Minibinder mutations against a Ureibacillus CarD family regulator

The target is a CarD family transcriptional regulator from Ureibacillus.

Target sequence: MYQVGEYLLYGGHGVCVIDDVAEKLFSGKEKLYYVLHPISYPDLKLYYPVDGDQSKLKKMLSAEEAKNLMNIFKQPAKEWIEKNTDLNQFFNSVFSSENRKELAELLNTLLRRKIQFENEGKKLPIQETKLLEEASNLLYNELAITLSTTKDAISKQINEMVAASQ

Starting binder sequence: QVEEIEVSEDDEEVIVEYTDDDDDNNYIFLVFKTKKALKKYFKYAKFFRGKGSFKRFRIIKAADLFQ

Predicted starting complex, target first:
């Protein structure tokens, strides 16, 4: 059971924070809800039933897990990512699973692809650029919170890791 | 995935009710201050997720919920 002020992951809404636990009357039915907001959209109020499917709400990484995850950005792009030619389907699978290792591996591949395109005088295609932005926003928000730093500091550190091992 | 949403000048809160799966008992409510905020959020959600989180949903005006 989550407490007020706790962070969690909730599907496509990304990192959310518990603002309150309150009874609410929706459609004539009173239930107890977690009142959440996505940290990227603080004006949105999201009401998740406390007696609902809790498996849809994922705990944040520990600081140790986050530090281990950072090491993925020292590694070359994984071959399995390069074999998957349906990038949108793969992205949707990764995001829906909320598998942070797979998300970090995907982001590492996109960052390295961006550098490769830039070295050839090209820009990363718009679809991949949007996916890179989406993955980085989600992952860097979590890492920043877990490691008690800023999203910008995480981004800078990861870019340095990728550049140093390119 | 998003029903047609027209941005109007009204300031009325808009509530989206949806379920994350086929279970009719796990309804989630999103409360937006305006239709414009709703449209902006679902534009980003479409970019982030083509499918999944919004398998079934409907838009309900706040006045219709508090009866």

All structures and binding effects described here come from computational prediction, and none has been measured.

The first candidate is D21E+Y27L+R49Y. In the starting binder, loop residue D21 sits near the like-charged target D53, strand residue Y27 grazes target Y33, Y47 and P49, and loop residue R49 brushes target N92. Predicted affinity is higher, and this candidate becomes the parent. E21 has no lasting contact, L27 stays peripheral and Y49 just reaches target H13. Elsewhere, binder D22 gains a salt bridge to target K56, while binder Y18 loses its hydrogen bonds to the target. Better loop electrostatics may contribute, but no single mutation can be credited.

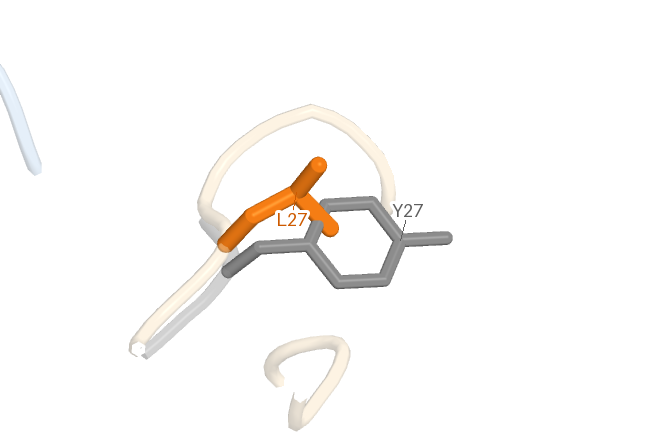
Y27L is shown with the old side chain gray and the new one orange; target residues, blue in close-ups, are too distant to appear here. In every panel, a dashed line is a polar contact in that particular model; the description keeps to bonds found in a majority of the models.

Next is N26L+L30F+F66D. Binder N26 lies loosely against target Y48, P49, G52 and D53, L30 on the second strand packs against target L44 and L46, and F66 has no regular partner. The combination is predicted to stabilize the complex and is carried forward. L26 settles on target Y48 and P49, F30 adds target H13 to the leucine contacts, and D66 stays free. Fuller nonpolar packing at the first two sites is a plausible reason.

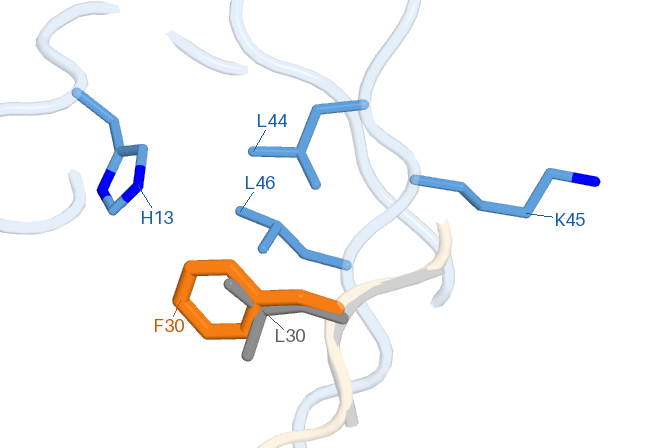
L30F beside target H13, L44, K45 and L46.

V31Y+D64S replaces a strand valine that touches target Y47 and shares a backbone hydrogen bond with target K45, along with an aspartate near target S27. Predicted affinity is essentially unchanged, so the parent stays. Y31 keeps the backbone bond but leans on target K45 instead of Y47, apparently an even trade.

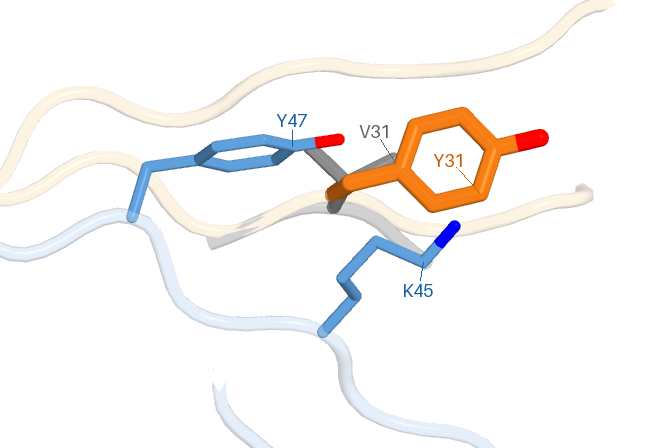
V31Y with target K45 and Y47.

In L27M+F29G+Q67F, the most engaged residue replaced is F29, which lies on target F26 and Y33 and pairs its backbone with target Y47. Binder L27 and Q67 make only glancing contacts. Predicted affinity is lower. M27 reaches target F26 and F67 finds no partner, while G29 retains only the backbone bond. Glycine probably costs both aromatic packing and strand rigidity.

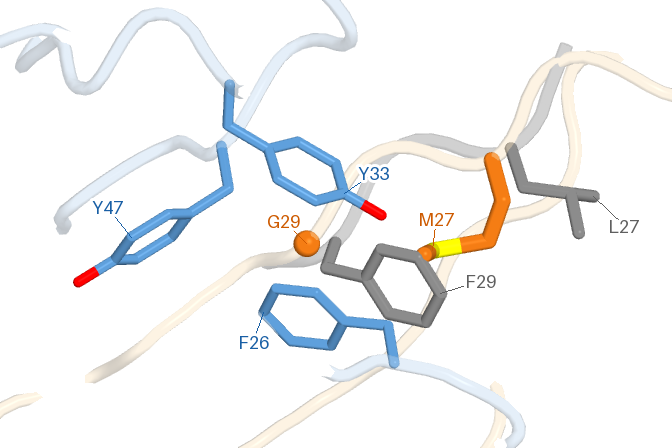
F29G and L27M near target F26, Y33 and Y47.

K33P+L65F alters two binder loop residues: K33, which skims target D43, and L65, which rests on target F26. The pair is predicted to stabilize the complex, and the candidate becomes the parent. P33 packs against target D43, and F65 spreads across target K24, F26, Y33 and Y47. The ring likely fills this aromatic patch better than leucine, and proline may stiffen the strand's exit, though their shares cannot be separated.

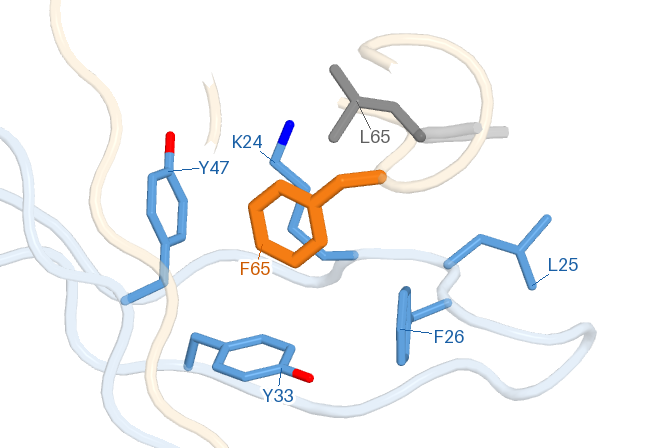
L65F among target K24, L25, F26, Y33 and Y47.

L26Y+Y44R changes the leucine on target Y48 and P49 and a helix tyrosine that packs against target Y41 and E134 while hydrogen bonding to the target G12 backbone. Predicted affinity falls. Y26 moves off target Y48 toward G52 and D53, and binder D20 and D22 stop packing against target K56. R44 keeps the tyrosine's partners and adds a salt bridge to target E134, which seemingly fails to offset the loop changes or the missing ring.

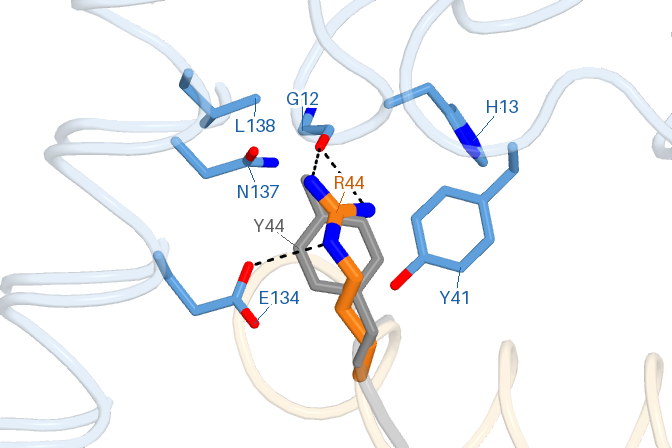
Y44R with target G12, H13, Y41, E134, N137 and L138.

E4K+D20P+F47L involves the unengaged E4, the salt bridge from D20 to target K56, and helix residue F47, which lies on target F95, L131 and E134. Together the mutations are predicted to destabilize the complex. K4 remains free, P20 touches target K56 without a charge to pair with it, and L47 reaches only target E134. Either loss could matter.

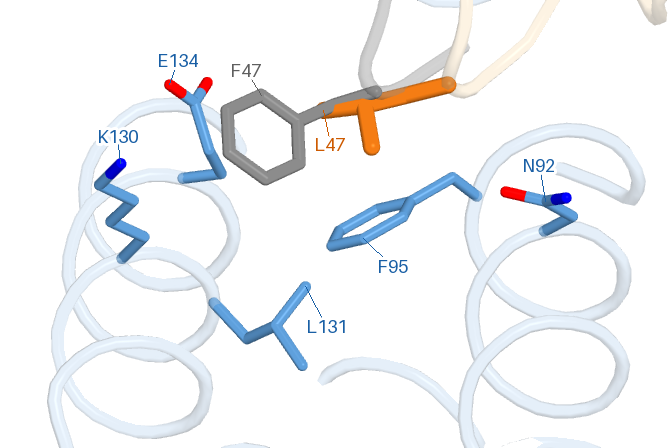
F47L facing target N92, F95, K130, L131 and E134.

L26K+F47L+G50S combines that helix mutation with changes to L26, on target Y48 and P49, and G50, at the fringe of target N92. Predicted affinity is about level, and the parent is retained. L47 again touches only target E134, and S50 has no steady partner. K26 preserves the leucine's packing and adds hydrogen bonds to target Y48 and the target D53 backbone, which may compensate for the lost ring.

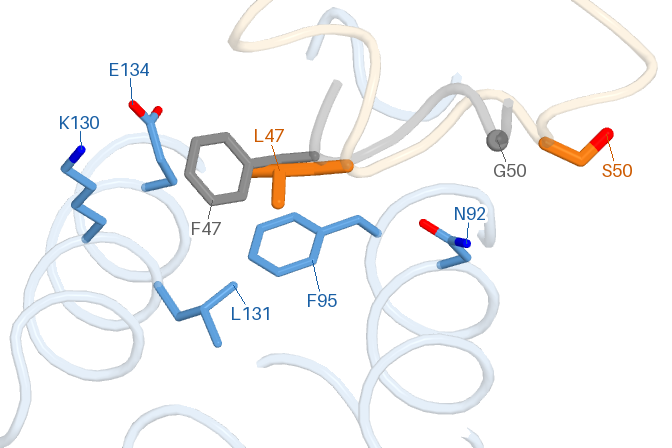
F47L and G50S with target N92, F95, K130, L131 and E134.

In I28T+K40G+F48Y, strand residue I28 starts out against target Y10 and Y48, helix residue F48 against target G12 and H13, and K40 without a partner. This candidate has lower predicted affinity. T28 loses target Y10, G40 grazes target Y41, and binder Y48 exchanges target H13 for a hydrogen bond to target E134. Reduced nonpolar contact and a helix-weakening glycine are both possible causes.

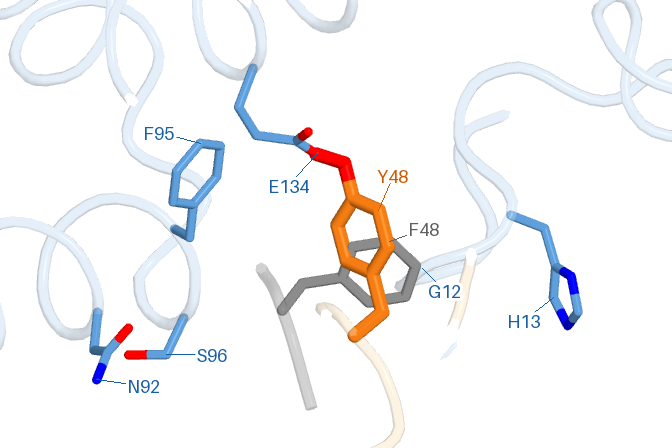
F48Y near target G12, H13, N92, F95, S96 and E134.

L26P+F29H+D64N replaces the leucine on target Y48 and P49, the phenylalanine on target F26 and Y33, and an aspartate skirting target L25 to S27. Predicted affinity is far lower. P26 loses target Y48, H29 keeps its backbone bond but shifts from target Y33 to Y47, and N64 is unengaged. Binder F65 also loses target Y47. A polar ring probably suits this aromatic patch poorly, and proline may distort the approach to the strand.

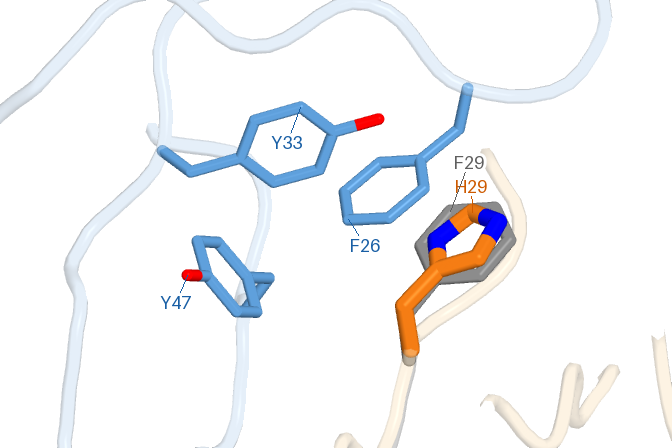
F29H beside target F26, Y33 and Y47.

F30E+F47I+F48L exchanges three rings: F30 on target H13, L44 and L46, F47 on target F95, L131 and E134, and F48 on target G12 and H13. The set is predicted to destabilize the complex severely. E30 hydrogen bonds to target H13 but loses target L44, I47 disengages, and L48 only brushes target N92 and F95. The likely cost is widespread loss of packing, compounded by a charge beside target L46.

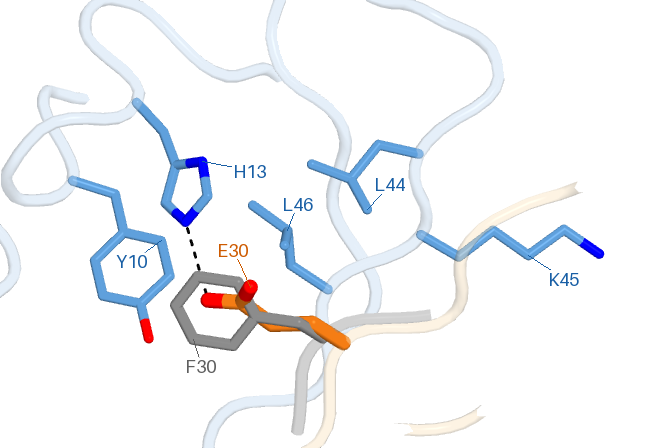
F30E with target Y10, H13, L44, K45 and L46.

L27Q+F30L+P33N changes the peripheral L27, the ring spanning target H13, L44 and L46, and the proline against target D43. Predicted affinity drops. Q27 stays marginal, L30 holds the leucines but misses target H13, and N33 hardly meets target D43. This fits a preference for a ring at position 30, although losing the proline may also count.

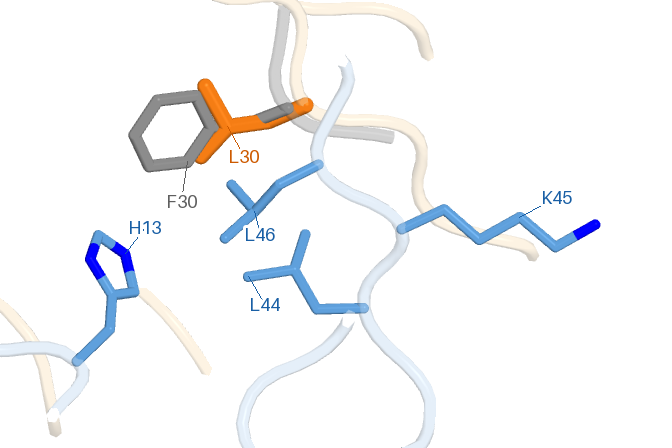
F30L beside target H13, L44, K45 and L46.

With L27V+V31L+Y49H, the residues replaced are the lightly engaged L27, V31 on target Y47, and Y49, which in this parent packs against and hydrogen bonds to target H13. The result is lower predicted affinity. V27 stays marginal and L31 keeps the valine's contacts, but H49 leaves target H13 and binder Y44 loses its contacts too. The trouble therefore seems to lie around the helix rather than the strand.

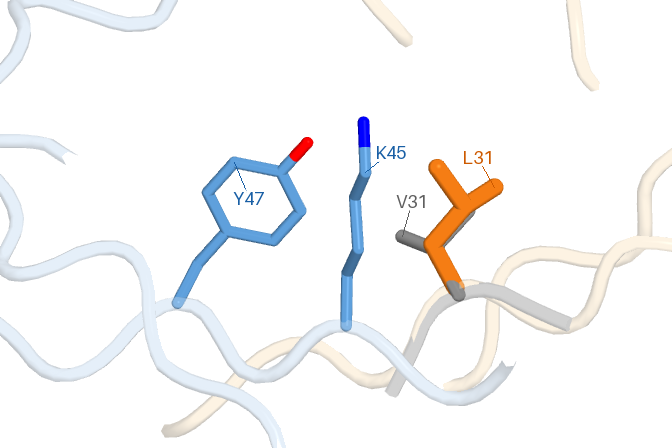
V31L with target K45 and Y47.

F30V+F65W shrinks the side chain on target H13, L44 and L46 and enlarges the one on target K24, F26, Y33 and Y47. Predicted affinity is much lower. V30 no longer reaches target H13, W65 makes no lasting contact, and binder Y44 and F47 lose some of theirs. Valine appears too short for its site, and tryptophan may be too bulky for the aromatic patch.

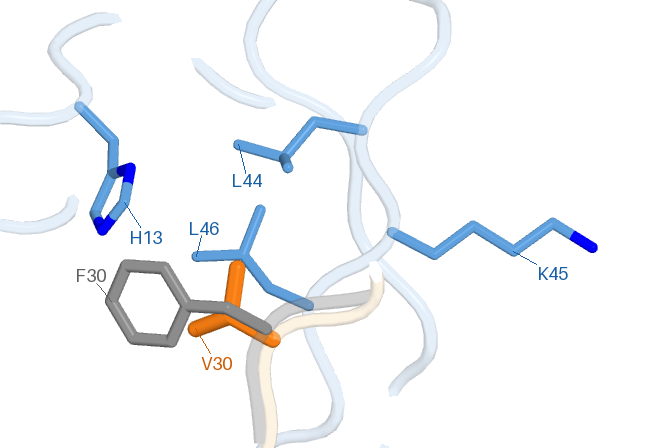
F30V near target H13, L44, K45 and L46.

F32V+Y44N+K46N acts on strand residue F32, which covers target L44, on Y44, which contacts target G12, Y41 and E134, and on the free K46. These mutations are predicted to destabilize the complex. V32 scarcely reaches target L44, N44 trades the tyrosine's contacts for a hydrogen bond to target K130, and N46 grazes target N92. Binder Y41 also loses target H13, suggesting that the smaller side chains seat the helix less well.

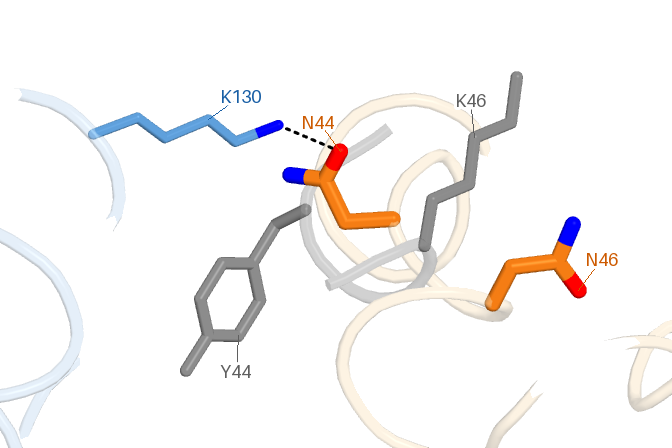
Y44N and K46N with target K130, the old binder overlaid on the new pose.

D22G+I28L+F47L changes an aspartate salt-bridged to target K56, the isoleucine on target Y10 and Y48, and the ring on target F95, L131 and E134. Predicted affinity is lower than the parent's. L28 adds target L46 and P49, but G22 cannot form the salt bridge and L47 keeps only target E134. The extra strand contacts apparently do not repay those losses.

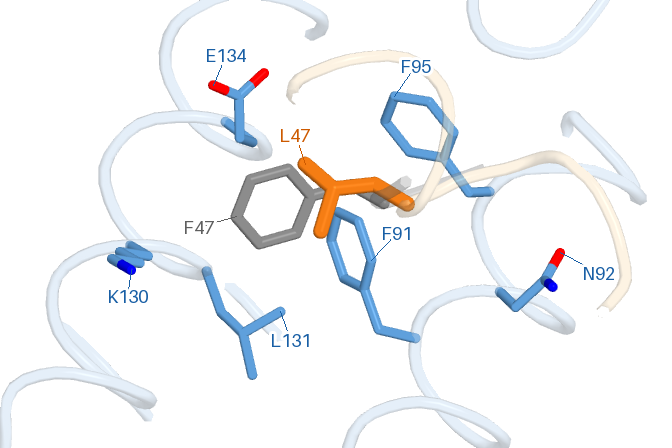
F47L with target F91, N92, F95, K130, L131 and E134.

L26F+Y44K replaces the leucine on target Y48 and P49 and the tyrosine at target G12, Y41 and E134. The pair is predicted to destabilize the complex. F26 extends to target G52 and D53, binder D20 and D22 stop packing against target K56, and K44 lacks the hydrogen bond to target G12. As with L26Y+Y44R, a ring at 26 may crowd the loop, or position 44 may need its tyrosine.

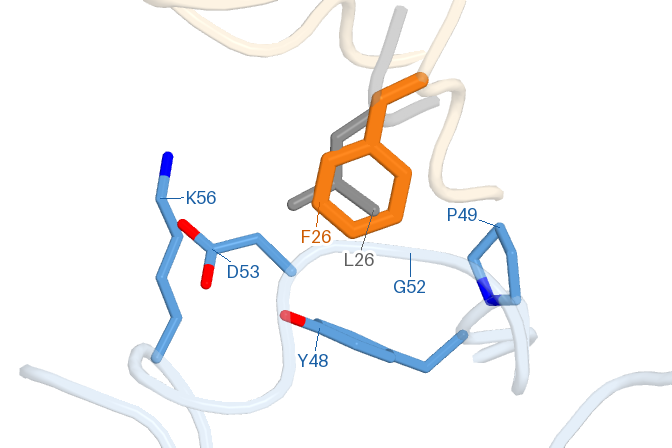
L26F among target Y48, P49, G52, D53 and K56.

The best design overall carries D21E+N26L+Y27L+L30F+K33P+R49Y+L65F+F66D. Its predicted affinity is far higher than that of the starting binder, and its interface is modelled with confidence.

Final binder sequence: QVEEIEVSEDDEEVIVEYTDEDDDNLLIFFVFPTKKALKKYFKYAKFFYGKGSFKRFRIIKAADFDQ

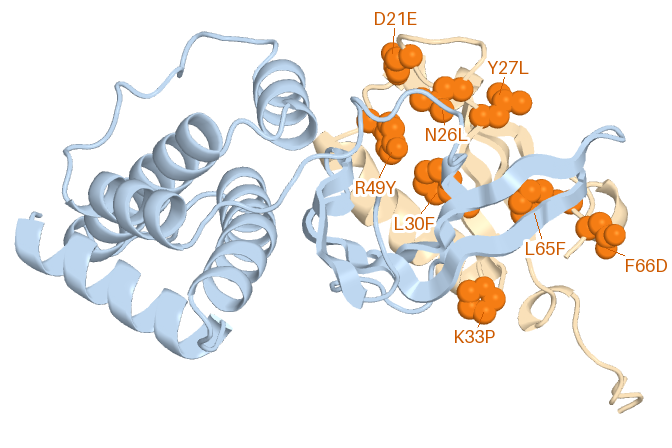
The final complex, with the target pale blue, the binder pale orange and side chains that differ from the start as orange spheres.

The predictions favor a binder strand whose backbone pairs with target Y47 and K45 through positions 29 and 31, surrounded by well-fitted nonpolar side chains. Binder F29 and F65 cover the aromatic patch around target F26 and Y33, while binder F30 spans target H13, L44 and L46. Binder L26 and I28 rest on target Y48, and binder F32 and P33 meet target L44 and D43. In and just after the helix, aromatic residues are favored: binder Y41, Y44, F48 and Y49 gather around target G12 and H13, and F47 reaches target F95 and L131. Acidic residues at binder positions 20 and 22 complement target K56.

Because the mutations come in groups, individual preferences remain inferences. Tyrosine at 31 is tolerated in one combination, as is lysine at 26 with leucine at 47. The predictions argue against small or polar residues at 29 and 30, tryptophan at 65, and giving up the helix's rings or the loop's salt bridges, and a new polar contact seldom appears to make up for lost packing.